Mutating a minibinder against an Acinetobacter transposase

Target, Acinetobacter transposase (possibly a single domain): MNNKEFVKELINTVSDEYIDTYQQIYSSTLIDNKIKKDPYWFDALTFYQSLSQKDKETLFKIIKQTTIDSTSTILGIIDGPVSLNQISGDFTLTYTENEKTIILNGDLQDEFLTQITERNSSQ

Starting binder: NLQAEILLIQLAYSARNLDSVEADVRAQGDEPAIDRNERRVDILQRRVDRNAREAREGRGRFSKPEVERLDEMIASAQEAIQRIRAQLEELRQ

Predicted structure:
Amino acid sequence: MNNKEFVKELINTVSDEYIDTYQQIYSSTLIDNKIKKDPYWFDALTFYQSLSQKDKETLFKIIKQTTIDSTSTILGIIDGPVSLNQISGDFTLTYTENEKTIILNGDLQDEFLTQITERNSSQ
Amino acid sequence: NLQAEILLIQLAYSARNLDSVEADVRAQGDEPAIDRNERRVDILQRRVDRNAREAREGRGRFSKPEVERLDEMIASAQEAIQRIRAQLEELRQ
Repeated sequence: MNNKEFVKELINTVSDEYIDTYQQIYSSTLIDNKIKKDPYWFDALTFYQSLSQKDKETLFKIIKQTTIDSTSTILGIIDGPVSLNQISGDFTLTYTENEKTIILNGDLQDEFLTQITERNSSQ
Repeated sequence: NLQAEILLIQLAYSARNLDSVEADVRAQGDEPAIDRNERRVDILQRRVDRNAREAREGRGRFSKPEVERLDEMIASAQEAIQRIRAQLEELRQ
């Protein structure tokens, strides 16, 4: 495992699979009595169902971009350039397998931006 | 050009990170904060230096607007780094 492999699997799991899962949820979930009792999901699904197909597509472009920006920011925190309020130390992200340990962070943010950009160009 | 796009977005995030470092340097003057912000600047310096080298190596493949934008962003990031380092040095006096 290295930082390139870690970032690849991070994008697959958190960014791509989650976005696809949420598109499926919004497209196929019926607003039943259970959903009506959930304030967030009732509002979210009612809003989504009111959108045109073009607006639904735009919404998921916004969600994807927000997910990318949030993920990049978290990686910047782990790498160090992005601060957390009232935290003065450094973070180290390690990967341990079979009693071997490597340090993953330092360039995670830039590697993430590289791979996201490469994926967008490979449509 | 794909490499230019990658460099531009990496530099955009570095620019935002440098803005954040500069704000934190203005707000925090104790020794642990100075040390942490120097480490943040060191990381960003290495990233910008790598981006500058990659921009030089790829210039012949990039469009003129891409080269001009890269040059602007690299120069701006380098100026921010110099400014932040001067502020940190001043705080240590």

All structures and effects on binding described here are computed with a model, and none is measured.

1. Problem: What does Y13V/R40Q do to the starting binder, our first baseline? Solution: Predicted affinity is much lower. In the baseline, Y13 on binder helix 1 hydrogen-bonds to target D69 and rests against S72 and L113. R40 on binder helix 2 lies against target P81 and S83, hydrogen-bonding to the P81 backbone. The mutant cannot be placed reliably, so neither mutation can be singled out.

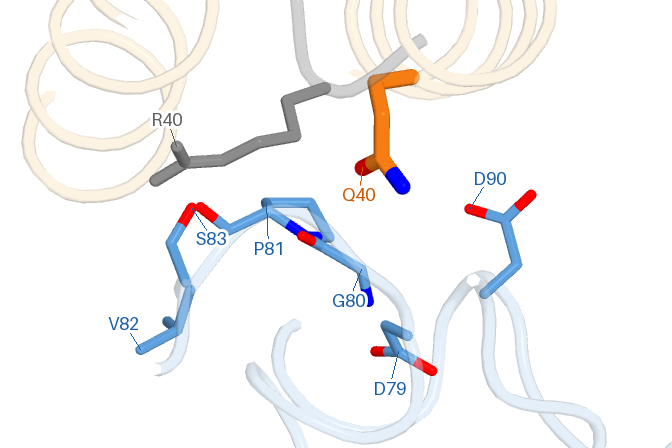
R40Q near target P81 and S83, with the old side chain gray, the new one orange and target residues blue. Dashes in these pictures mark polar contacts in a single prediction; some don't hold up in repeat predictions, and the text doesn't count them.

2. Problem: How does E5V/I6V/R47Y compare with the baseline? Solution: It has far lower predicted affinity and no dependable pose. On helix 1, E5 only grazes target T117, while I6 covers T114 and T117. R47 on helix 2 forms a salt bridge with target D79, hydrogen-bonds to Q109 and the G106 backbone, and touches D110. Tyrosine removes a positive charge from this acidic patch, one plausible cost.

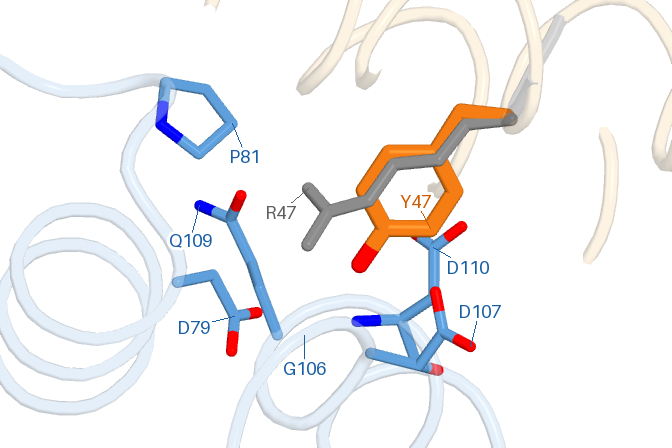
R47Y laid onto the baseline pose, near target D79, Q109 and D110.

3. Problem: What follows from V21A/L44V/R50E? Solution: Predicted affinity is lower, and the binding geometry is uncertain. Binder V21 brushes target P81 and L44 sits against it; both become smaller. R50 on helix 2 forms salt bridges with target D107 and D110, which glutamate would be expected to repel.

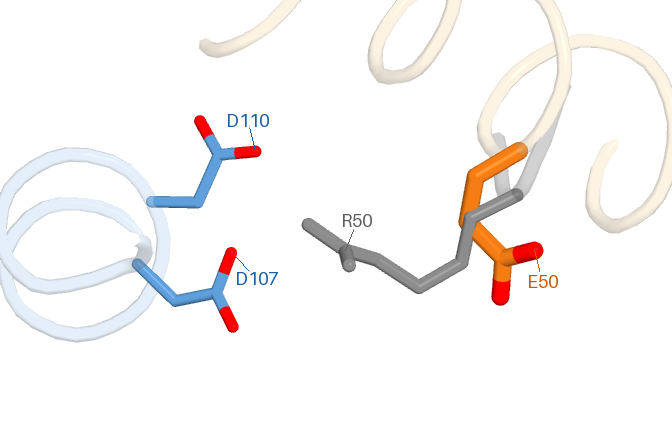
R50E beside target D107 and D110.

4. Problem: And R16F/R40N/L44A? Solution: Here predicted affinity is much lower, with no trustworthy pose. R16 on helix 1 has only marginal contact with target D69, but binder R40 and L44 both enclose target P81. Shortening them together may leave the proline ring poorly covered.

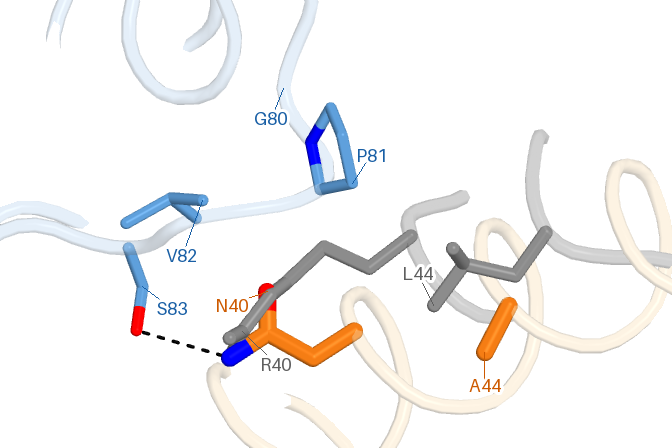
R40N/L44A beside target P81 and S83.

5. Problem: Where does I9A/R16K/R40E leave the design? Solution: At far lower predicted affinity. I9 on helix 1 leans on target L113, and lysine keeps the charge of binder R16. Glutamate at 40 cannot donate the hydrogen bond that arginine gives to the target P81 backbone. That could matter, although the mutant has no reliable pose to show it.

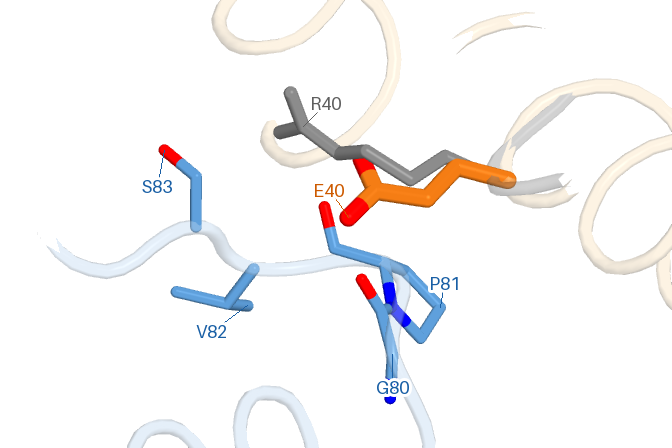
R40E laid onto the baseline pose, near target G80, P81 and S83.

6. Problem: What is the effect of N17D/R36L/R47S? Solution: The mutant is much lower in predicted affinity, and its placement is unresolved. N17 on helix 1 touches target P81 and hydrogen-bonds to Q109. R36 on helix 2 meets target S88, hydrogen-bonds to the G89 backbone and pairs with D90. Removing the charges of binder R36 and R47 while adding an aspartate probably suits this acidic surface poorly.

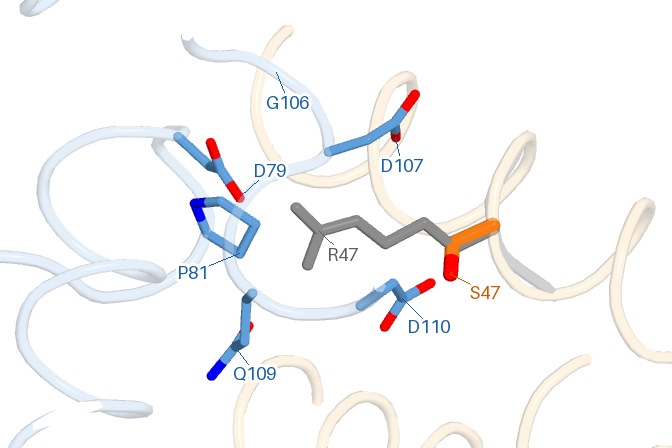
R47S laid onto the baseline pose, near target D79, D107 and D110.

7. Problem: How does L2M/R47V fare? Solution: Predicted affinity is again far lower, without a credible pose. L2, at the start of helix 1, rests on target T117 and E118, and methionine keeps it hydrophobic. The more drastic change is valine at 47, which has neither the reach nor the charge to pair with target D79.

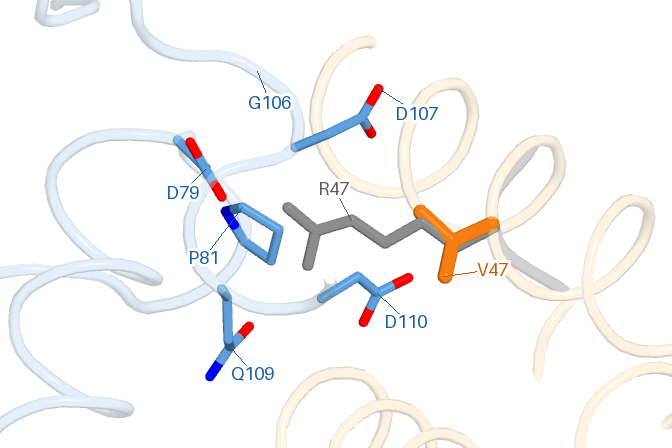
R47V laid onto the baseline pose, near target D79, Q109 and D110.

8. Problem: What happens with Y13V/A33F/R36K? Solution: Predicted affinity is higher, and this mutant becomes the baseline. A33 on helix 2 had no steady contact, whereas F33 lies across target Q86, I87 and S88. K36 preserves the arginine's interactions with target S88, G89 and D90. V13 gives up target D69 and S72 but touches Q109 and L113, and binder I9 gains T117. The added aromatic surface is a plausible source of the gain, though it is not tested alone.

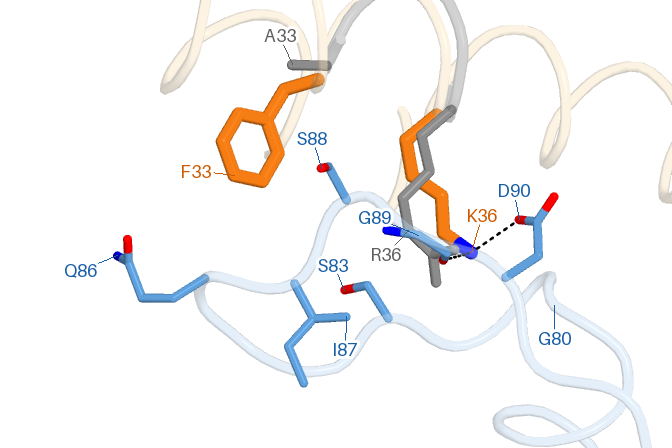
A33F/R36K along the target loop containing Q86, I87, S88 and D90.

9. Problem: What does I9H/R47K do to this baseline? Solution: It gives higher predicted affinity, so both mutations are carried forward. H9 stays against target L113 and turns a packing contact with T117 into a hydrogen bond. K47 trades the arginine's bonds to target D79, G106 and Q109 for salt bridges with D107 and D110, and binder I43 gains contact with G80. The acidic patch apparently accepts either positive side chain.

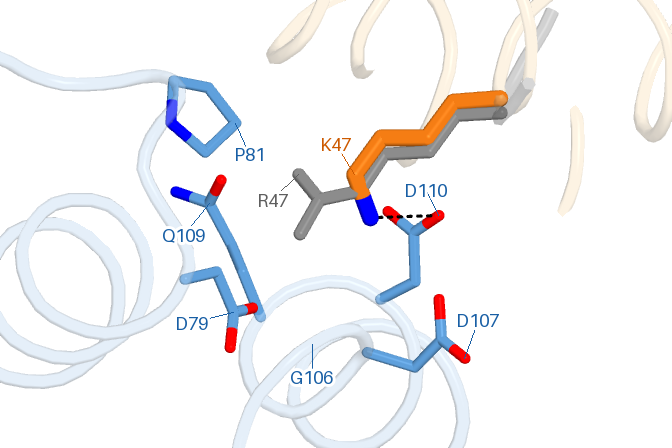
R47K among target D79, D107 and D110.

10. Problem: How does L2I/H9R/V13G compare? Solution: Predicted affinity is much lower, and no clear pose emerges. All these positions lie on helix 1, where L2 meets target T117 and E118, H9 meets L113 and T117, and V13 meets Q109 and L113. Glycine removes the side chain at 13 and may also loosen the helix.

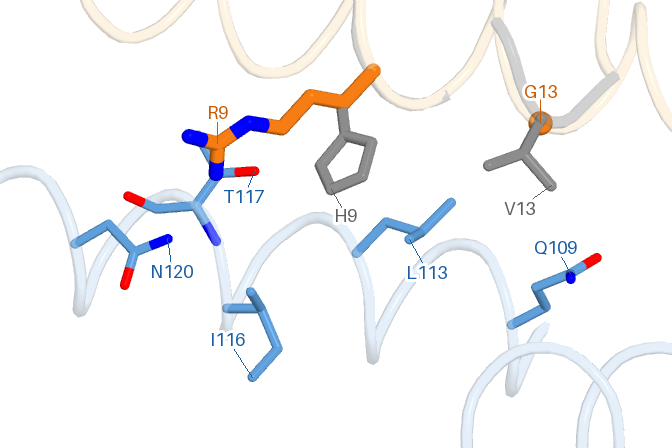
H9R/V13G laid onto the baseline pose, near target Q109, L113 and T117.

11. Problem: What about I6L/H9W/R50F? Solution: Far lower predicted affinity results, with an uncertain pose. Leucine reshapes the side chain facing target T114 and T117, and tryptophan adds bulk near L113. Phenylalanine cannot replace the salt bridges from binder R50 to target D107 and D110. Any of these could contribute.

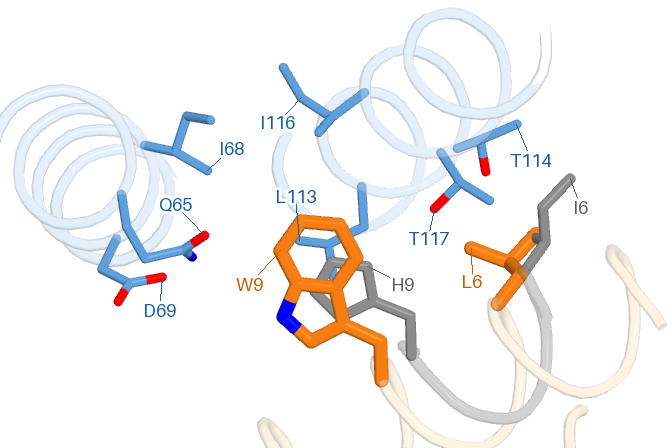
I6L/H9W near target L113, T114 and T117.

12. Problem: Which way does R39N/K47Y/R50N move the design? Solution: Toward much lower predicted affinity, with no dependable placement. R39 on helix 2 hydrogen-bonds to the target S88 backbone and pairs with D90, while binder K47 and R50 pair with D107 and D110. All become neutral, so lost charge complementarity is a likely explanation.

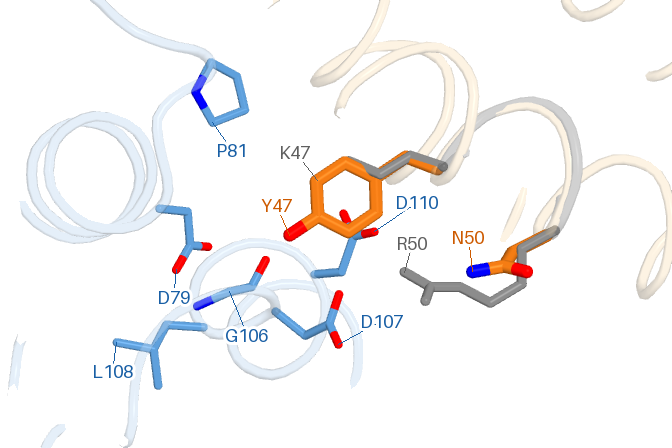
K47Y/R50N laid onto the baseline pose, near target D107 and D110.

13. Problem: What comes of D35A/R40Q? Solution: Predicted affinity is about the same, and the baseline stays. Position 35 on helix 2 has no steady target contact before or after. Q40 exchanges the arginine's packing for hydrogen bonds to target S83 and the G80 backbone, retaining the one to P81. Binder R39 loses its packing against target D90. A positive charge at 40 thus seems dispensable in this setting.

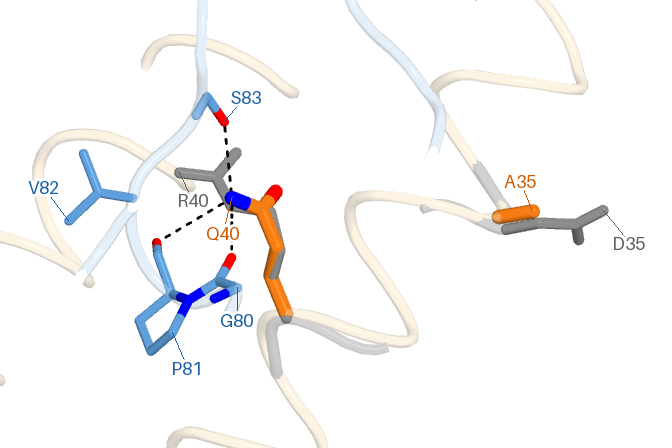
D35A/R40Q, with target G80, P81 and S83.

14. Problem: How does I6T/F33T/R40L perform? Solution: Its predicted affinity is far lower and its pose unreliable. Threonine offers less hydrophobic surface, both at 6, against target T114 and T117, and at 33, against Q86, I87 and S88. The leucine side chain at 40 cannot hydrogen-bond to the target P81 backbone. Several parts of the interface may suffer together.

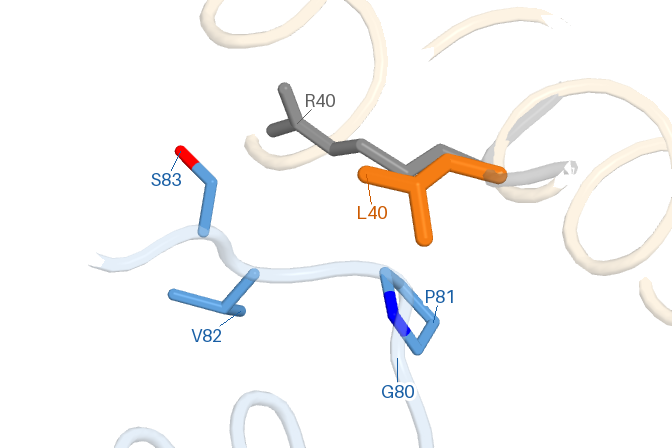
R40L laid onto the baseline pose, near target P81 and S83.

15. Problem: What does H9R/Q10I/N17V do on helix 1? Solution: Predicted affinity is essentially unchanged, and the mutations are not kept. R9 still hydrogen-bonds to target T117 but leaves L113. I10 keeps the glutamine's packing on target D110 and L113 without its hydrogen bonds to D110 and T114. V17 loses the bond to target Q109 and touches P81 and V82. Elsewhere, binder E5 gains packing on target T117, V13 loses Q109, and K47 loses its bridge to D107. New packing may offset the lost polar contacts.

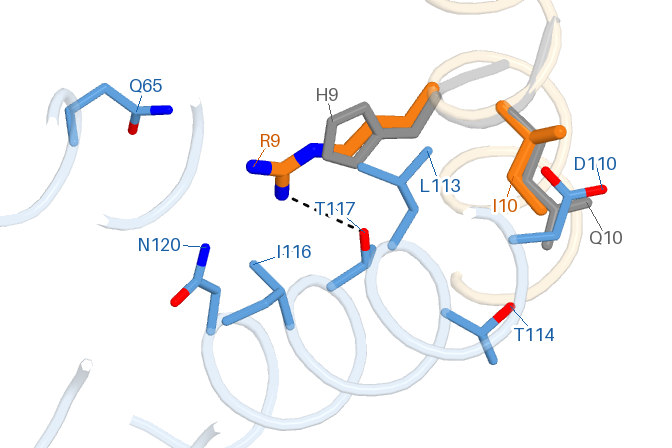
H9R/Q10I near target D110, L113, T114 and T117.

16. Problem: What is the outcome of E5H/H9Y/K47Y? Solution: Predicted affinity is much lower. Binder E5 hydrogen-bonds to target S121 in this baseline, whereas H5 merely grazes T117. Y9 keeps target L113 but not the bond to T117. Y47 touches target P81 and D110 and hydrogen-bonds to the G106 backbone, yet forfeits the salt bridges to D107 and D110. Binder D24 also loses its bond to target S83. Aromatic contact at 47 seems a poor substitute for charge.

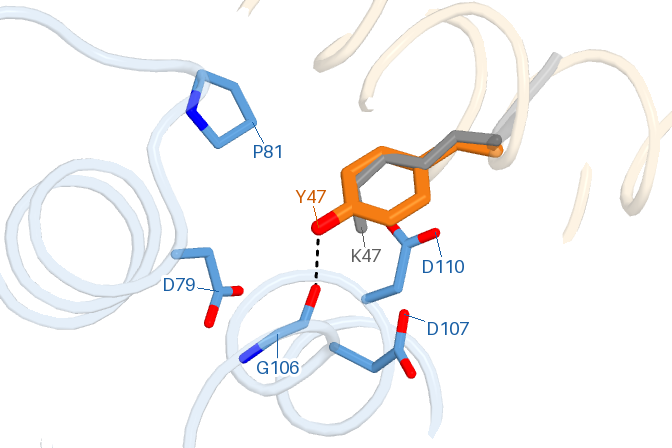
K47Y among target P81, G106, D107 and D110.

17. Problem: And E5R/Q28E/K36R? Solution: This mutant has far lower predicted affinity. R5 retains the hydrogen bond to target S121, and position 28, in a binder loop, has no steady contact either way. R36 touches target S88 but loses the lysine's interactions with G89 and D90, while binder F33 loses I87. Arginine reached G89 and D90 in the starting design, so its fit may depend on neighbours such as F33.

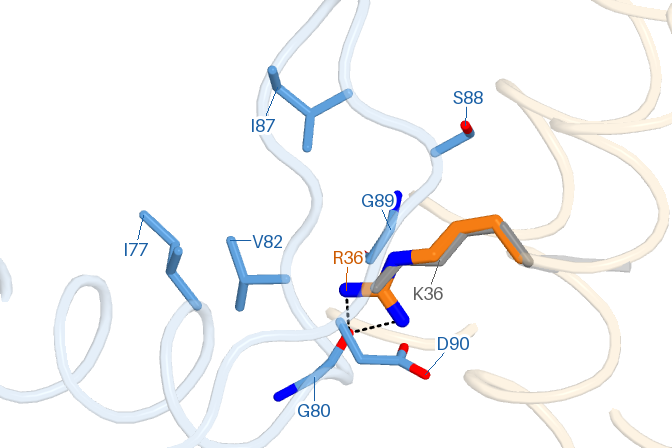
K36R beside target I87, S88, G89 and D90.

18. Problem: What does H9A/S20G/R40Q do? Solution: Predicted affinity is higher, making this the new baseline. A9 only skims target L113 and T117, and position 20 on helix 1 has no steady contact before or after. Q40 again hydrogen-bonds to target S83 and the G80 and P81 backbone. Binder R39, I43 and K47 lose packing against target D90, G80 and D110, respectively. Since R40Q with D35A made little difference, the contacts do not readily explain the gain.

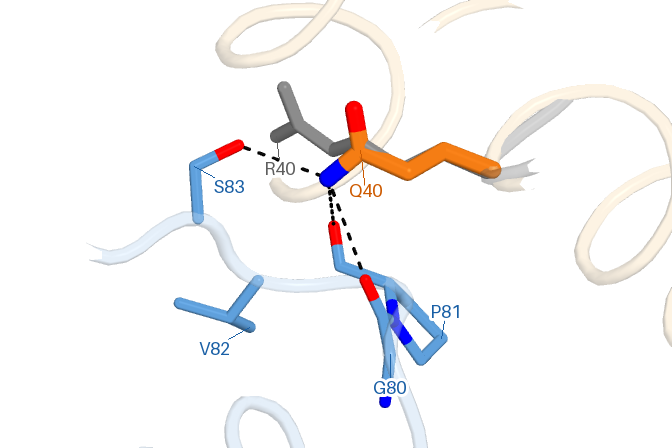
R40Q beside target G80, P81 and S83.

The best design overall is I9A/Y13V/S20G/A33F/R36K/R40Q/R47K, with a confidently modelled interface and far higher predicted affinity than the start.

Final binder: NLQAEILLAQLAVSARNLDGVEADVRAQGDEPFIDKNERQVDILQRKVDRNAREAREGRGRFSKPEVERLDEMIASAQEAIQRIRAQLEELRQ

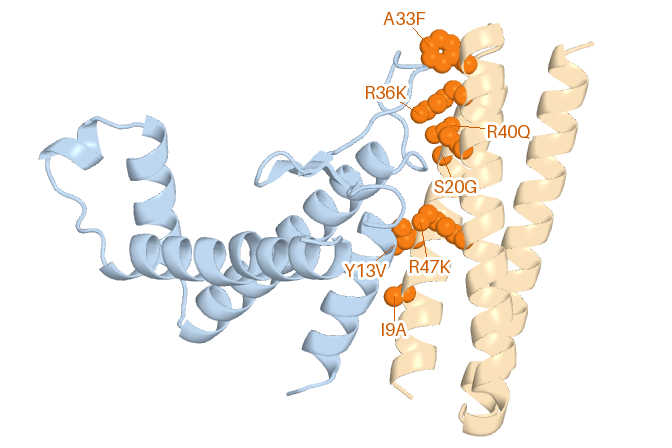
The final complex, with the target pale blue, the binder pale orange and side chains that differ from the start as orange spheres.

What does this target want from a binder? Every mutant combines mutations, so individual preferences are inferences. Above all, the predictions favor positive side chains on helix 2 facing the target's aspartates: K36 and R39 at D90, and K47 and R50 at D107 and D110. Every mutant that removes one of these charges has lower predicted affinity, so neutral or acidic replacements are best avoided.

Along the target loop from G80 to S88, the predictions favor an aromatic F33 over Q86, I87 and S88, and hydrophobic I43 and L44 against P81. Position 40 suits a long hydrogen-bond donor, glutamine or arginine; asparagine, glutamate and leucine appear only in mutants with much lower predicted affinity.

On helix 1, the favored design sets hydrophobic L2, I6 and V13 against the target helix running from Q109 to E118. Binder Q10, N17 and D24 add hydrogen bonds, although 10 and 17 tolerate hydrophobic residues in one combination. Position 9 needs little contact and can be as small as alanine. The predictions give no support to tryptophan or tyrosine there, to glycine at 13, or to shortening I6 or L44.